User: The target is Immunity protein 50 from Pseudomonadota, or possibly one domain of it: MKLAKNYLSGSKFISDLYGEDLSFDGVNLQEVSFGWNGPIAKLRFSMKDFPLVPPRKWEGLNAVQVELSAFPLSEVVLPKFGSGNKCDLTIEFFVEDSCFTVKISGDSEASFKALTVNVDKVSAYLRE

The starting binder is a nanobody: EVQLVESGGGLVQAGGSLRLSCVASGITINNLVLAWYRQPPGNERDWVATIARDKTMYADSVKGRFTVSRDNAKNTLYLQMNSLEPEDTATYYCWDGPNKIWGQGTLVTVSS

Structure prediction before any mutation:
Amino acid sequence: MKLAKNYLSGSKFISDLYGEDLSFDGVNLQEVSFGWNGPIAKLRFSMKDFPLVPPRKWEGLNAVQVELSAFPLSEVVLPKFGSGNKCDLTIEFFVEDSCFTVKISGDSEASFKALTVNVDKVSAYLRE
Amino acid sequence: EVQLVESGGGLVQAGGSLRLSCVASGITINNLVLAWYRQPPGNERDWVATIARDKTMYADSVKGRFTVSRDNAKNTLYLQMNSLEPEDTATYYCWDGPNKIWGQGTLVTVSS
């Protein structure tokens, strides 16, 4: 996880919010999509925890949603896709290949490689 | 202001070659994720090739025929297109992934 943080594009804001403890373990996956034109994976998920010191503009909100994209894709495997959405998201950068491996495990299972992984959006909302 | 400007398109016979250029301004391309896309007439924009760091990837339809490269001194991305086929006819765009910026496009027409 920490090695992948150093290579994630657009990760400064979320890294500042969660500090060195930033983790995508125990997230609630809301959407996983694969598009041919990139080829690209997009992941949208809710963080396990709300940050301890949130930005002022997040007053009254209690949940964080993250959107990631990964492209161009290779070696996509989707062994398990079920009704449950609690998963661990692991993002590792392998220096030898100059490539990311993204793995989803838990209620659903998937893995893929990509040349880049990006944090596209971090937003807060109120979960009832 | 960040801009990407494509050039080098034109009319070429099937089996021929063409090199496209994409000149960047307002940013340096050294470490960017850059890509070529193409839009055939009346169709969606399709991915062609991506370069990131020291790695390249190509769509299956162009693999072995097209080569993406960059010249950091000229701040320019290139697409060398060989063994062109009529199906390669399209407007070609360069794209800067991190900034979500497109060029204006350059038209390539491959006649049989």

Where does it sit?

Reply: It lies against target strands that include S69, F71, F93, S98, T116 and N118, and loops carrying N37 to P39, P72 and L115. The binder's framework meets the N37 loop, CDR2 covers the area around L115, and CDR3 reaches F71 and D120. Numbering is sequential along each chain, with no antibody scheme. All structures and binding changes here are computed, not measured in a lab.

User: What do A52L, R53K and D54L do together in CDR2?

Reply: The variant is predicted to bind far more weakly than the start, and has no reliable placement. In the starting binder, A52 rests on target L115, while R53 packs against target F93 and hydrogen-bonds to S98 and the backbones of S98 and L115. D54 also bonds to target S98. The swaps disturb this whole cluster, so none can be singled out.

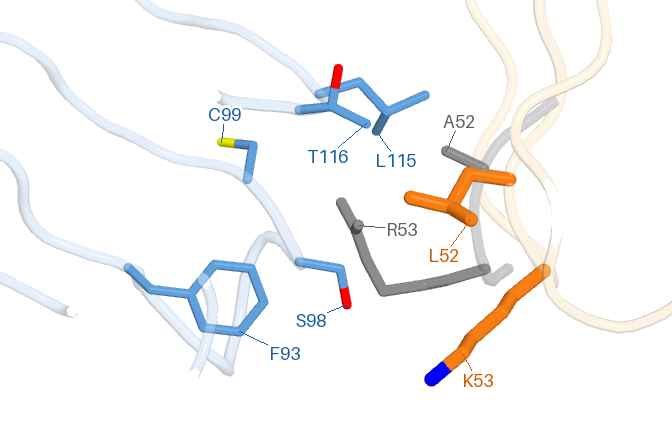
R53K and A52L near target F93, S98 and L115, with old side chains gray, new ones orange and target residues blue. Each close-up shows one of several predicted models, with close polar atoms joined by dashes; some don't hold up in repeat predictions, and the text doesn't count them.

User: And V33Q with R53H?

Reply: Computed binding falls sharply, and the placement is uncertain. In CDR1, V33 originally packs on target T116, and glutamine is longer and more polar. Histidine lacks the reach of R53. Either could be responsible.

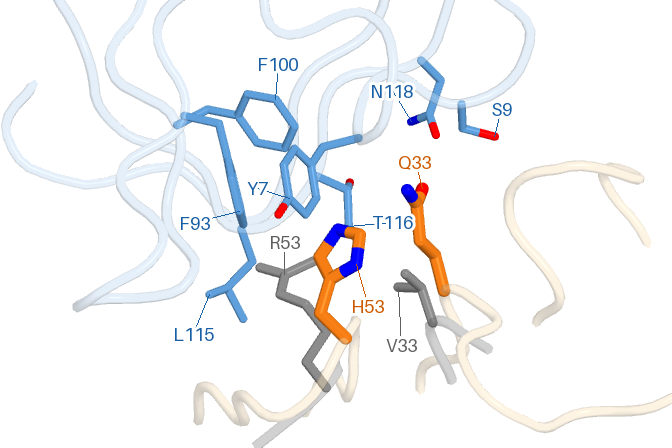
R53H and V33Q near target F93, L115 and T116.

User: What about Y58F?

Reply: It is predicted to bind better and becomes the running best. Neither ring at this CDR2 position touches the target consistently, and binder K55 loses its packing on target D97 and S98. The contacts don't explain the gain.

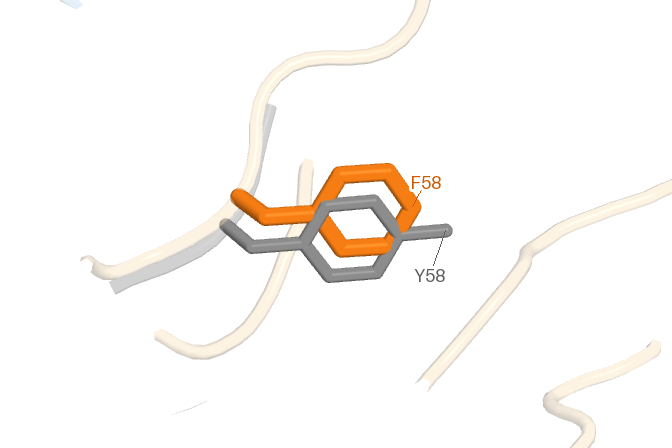
Y58F, with no target residue close enough to draw.

User: How do D54E, T56A and P98D fare on top of that?

Reply: Computed binding goes up, so the running best now carries these swaps along with F58. Binder E54 gives up the hydrogen bond to target S98, and A56 grazes target L115 as threonine does. In CDR3, P98 brushes target S9, whereas D98 has no stable partner. Nothing here accounts for the gain or credits one swap.

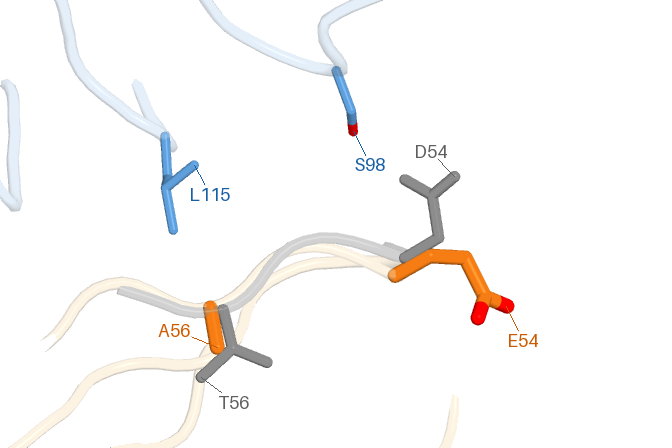
D54E and T56A beside target S98 and L115.

User: What happens with R53Y?

Reply: This is a much poorer predicted binder than the running best. Tyrosine only skims target S98, losing arginine's packing on F93 and its hydrogen bonds to S98 and L115. Backbone carbonyls accept hydrogen bonds, so this spot probably suits a long side chain tipped with several donors, which a rigid phenol cannot imitate.

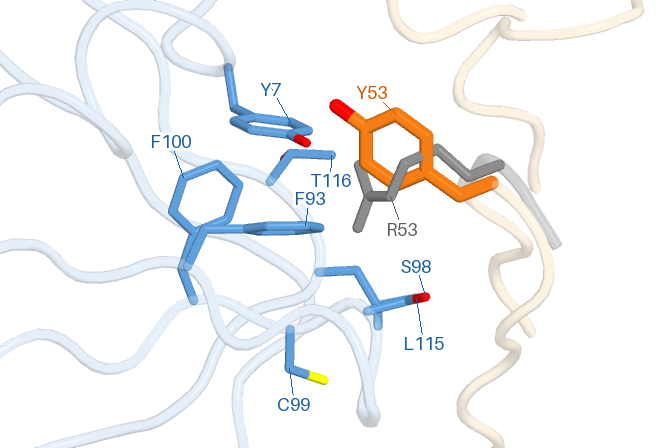
R53Y among target F93, S98 and L115.

User: And V33T, R53K and W95F?

Reply: The variant is predicted to bind far worse. Binder T33 keeps the packing valine now has on target F71 and hydrogen-bonds to T116. But K53 holds none of arginine's contacts, and F95 in CDR3 loses tryptophan's contact with target F71. Positive charge alone seems insufficient at 53, though the smaller ring at 95 may share the blame.

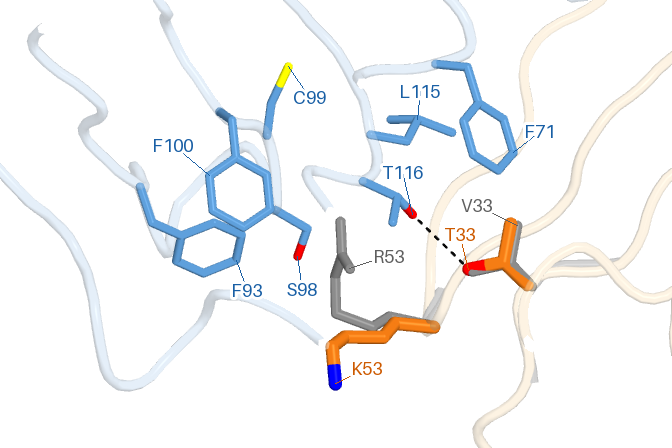
R53K and V33T near target F71, F93, S98 and T116.

User: What comes of A52M, K55H and G97Y?

Reply: Computed binding drops steeply. Binder M52 still touches target L115, H55 trades lysine's contacts with target D97 and L115 for S98, and Y97 in CDR3 newly reaches target S69 and F71. Meanwhile the unchanged R53 loses its hold on target F93 and S98, which may outweigh those additions.

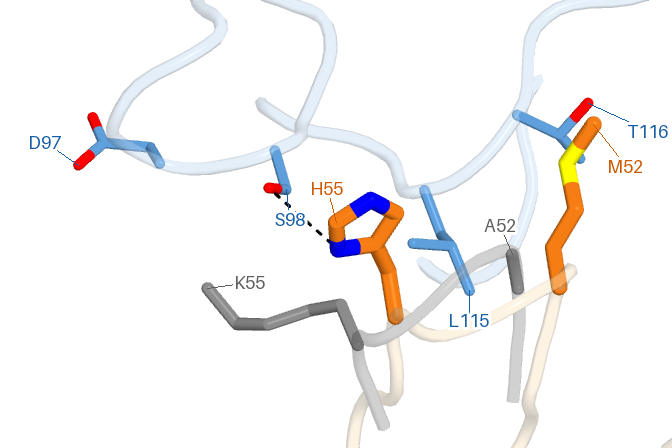
K55H and A52M near target D97, S98 and L115.

User: How about T50I, A52Y and M57L?

Reply: They give a far poorer predicted binder, with no dependable pose. In the running best, these CDR2 residues fit against the target, T50 on P72, A52 on L115, and M57 on P72, S74 and L115. The replacements could suit a greasy patch chemically, but their shapes may not fit.

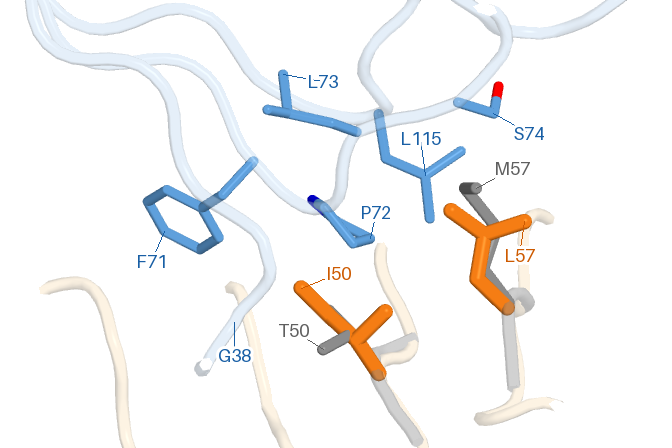
M57L and T50I laid onto the earlier design's pose, near target F71, P72, S74 and L115.

User: What does A52F do alone?

Reply: It is predicted to bind much more weakly. The ring packs on target T116 in place of alanine's L115, and neighboring binder R53 loses its contacts with target F93 and S98. Bulk at 52 apparently pushes the arginine out of position, which would also fit the variant containing M52.

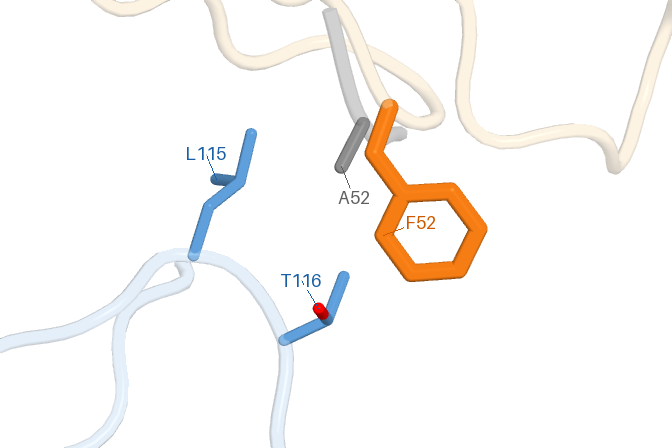
A52F beside target L115 and T116.

User: And T50M, R53K and G97D?

Reply: Computed binding goes down a long way, and the pose is unresolved. The variant replaces the threonine on target P72, removes the arginine that bonds to target S98 and L115, and adds an acid to CDR3. Losing R53 could be enough, but the effects aren't separable.

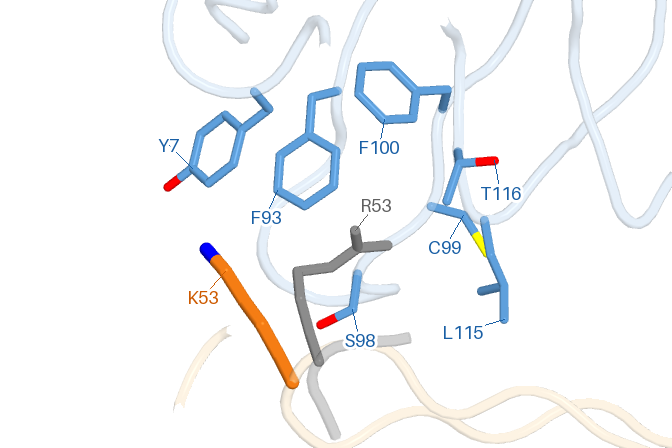
R53K near target F93, S98 and L115.

User: What about V33S, T50I and A52F?

Reply: This variant is predicted to bind far worse. The pose shifts, with binder I50 spreading over target F71, P72 and T116, and F52 over F93, L115 and T116. Binder S33 loses valine's packing, and R53 loses its hydrogen bonds to target S98. Extra hydrophobic contact does not seem to make up for those losses.

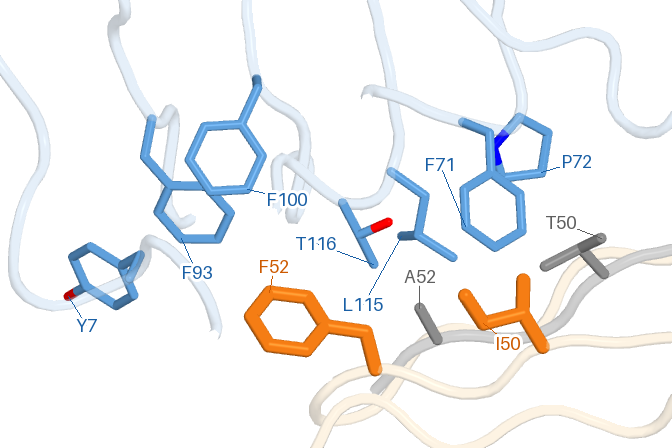
A52F and T50I near target F71, P72, F93, L115 and T116.

User: How do A56G, F58Y and G97Y compare?

Reply: Computed binding is about unchanged, and the running best stays. Binder G56 still grazes target L115, and Y58 remains out of contact. Where glycine has no steady partner, Y97 hydrogen-bonds to target S69 and packs on F71 and T116. Undoing the favorable Y58F might mask a benefit, but that is an inference.

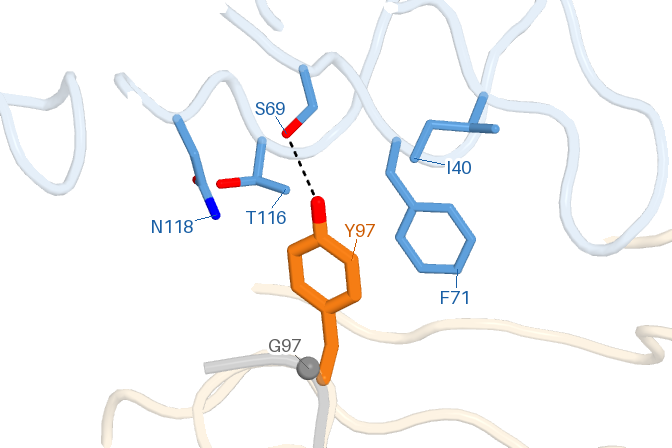
G97Y near target S69, F71, T116 and N118.

User: And V33A by itself?

Reply: It is predicted to bind about as well, and the swap is not kept. Alanine still packs on target F71 and T116, so valine's extra methyl groups seem dispensable. The binder's CDR3 picks up polar contacts with target S9, N118 and D120, without a net gain.

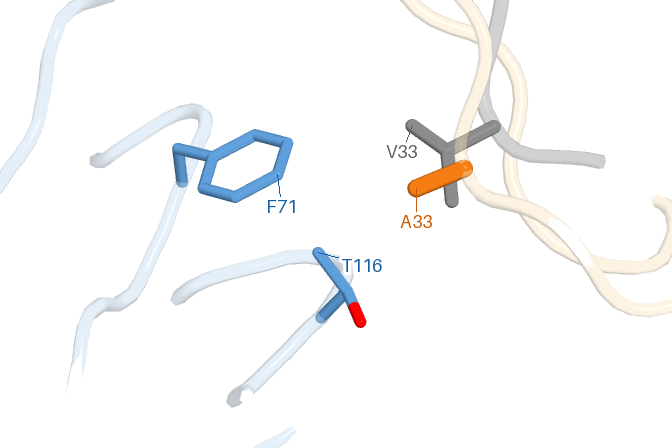
V33A beside target F71 and T116.

User: What does G97I do?

Reply: The variant is predicted to bind more weakly. Isoleucine reaches target F71, which glycine does not, but binder V33 and W95 both lose that ring. It seems to displace existing packing, and its side chain offers no hydrogen bond in return.

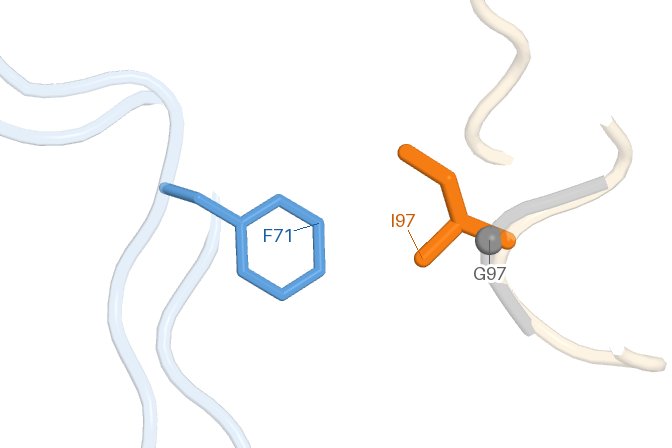
G97I next to target F71.

User: What about T50F, A52F and M57V?

Reply: Computed binding is far lower, with no trustworthy placement. Rings replace the small binder residues on target P72 and L115, and valine shortens the methionine that spans them. A52F is costly alone, so this says little about the other swaps.

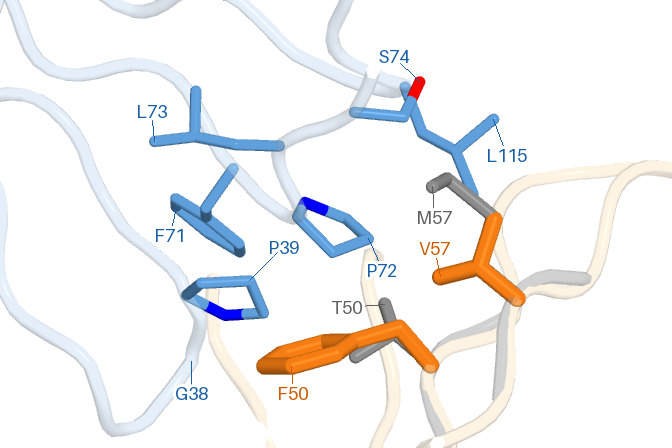
M57V and T50F laid onto the earlier design's pose, near target F71, P72, S74 and L115.

User: And T50H, A52W and M57F?

Reply: This is a much poorer predicted binder, and its position on the target is uncertain. Every swap puts a ring where the running best fits against target P72 or L115. Crowding is plausible, though no contacts can confirm it.

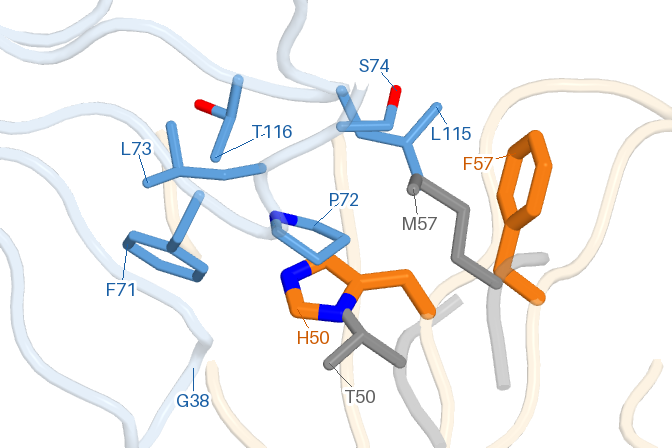
T50H and M57F near target F71, P72, S74 and L115.

User: What happens with V33A and G97R?

Reply: The variant is predicted to bind more tightly and becomes the running best. Binder A33 only brushes target T116, giving up valine's packing there and on F71. Unlike glycine, R97 packs on target F71, T116 and N118, and hydrogen-bonds to T116 and to both the side chain and backbone of S69. Binder W47 and T50 also gain contact with target F71.

Arginine's hydrocarbon stem and polar tip suit this mixed surface. Since V33A alone is neutral, R97 probably drives the gain, though it may need the room alanine leaves.

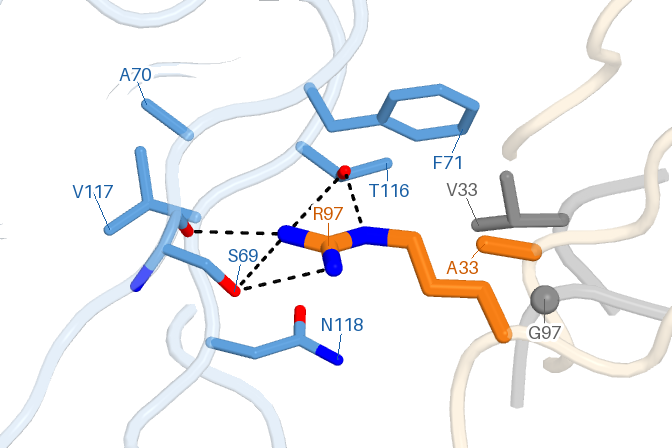
G97R and V33A near target S69, F71, T116 and N118.

User: Which design is best overall?

Reply: That last variant, which carries V33A, D54E, T56A, Y58F, G97R and P98D. It is predicted to bind far more tightly than the start, with a confidently modelled interface.

Its sequence is: EVQLVESGGGLVQAGGSLRLSCVASGITINNLALAWYRQPPGNERDWVATIAREKAMFADSVKGRFTVSRDNAKNTLYLQMNSLEPEDTATYYCWDRDNKIWGQGTLVTVSS

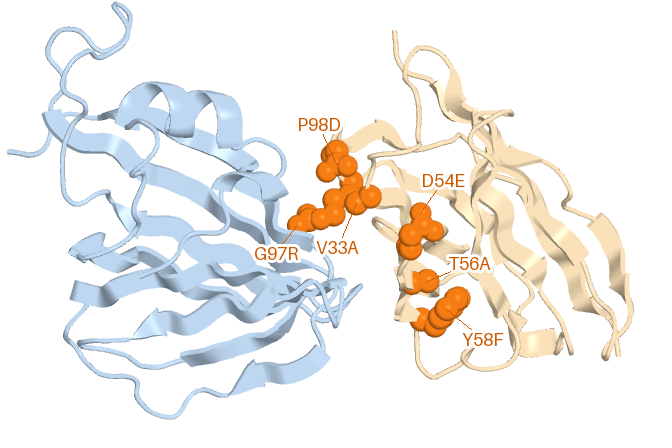
The whole final complex, with the target pale blue, the binder pale orange and side chains that differ from the start as orange spheres.

User: So what does this target want from a binder?

Reply: The predictions favor an arginine at binder position 53, packing on target F93 and hydrogen-bonding to S98 and L115, with a small alanine beside it at 52. They favor another arginine at 97, lying over target F71 and bonding to S69 and T116. Alanine suffices at 33.

Between the arginines, binder T50, M57 and W95 cover the hydrophobic patch of target F71, P72 and L115, though none is swapped alone. Framework Y37, R45 and W47 hold the target's N37 loop. At the edges, binder K55 bonds to the backbone of target D97, binder D98 bonds to target S9 and N118, and binder K100 forms a salt bridge with target D120. F58 is favored for reasons the contacts don't reveal.

The predictions argue against replacing R53, even with lysine, against enlarging A52, and against a purely hydrophobic isoleucine at 97. Added bulk at 50 is also suspect, although it always comes with other swaps. New packing is best avoided wherever it costs R53 its hydrogen bonds.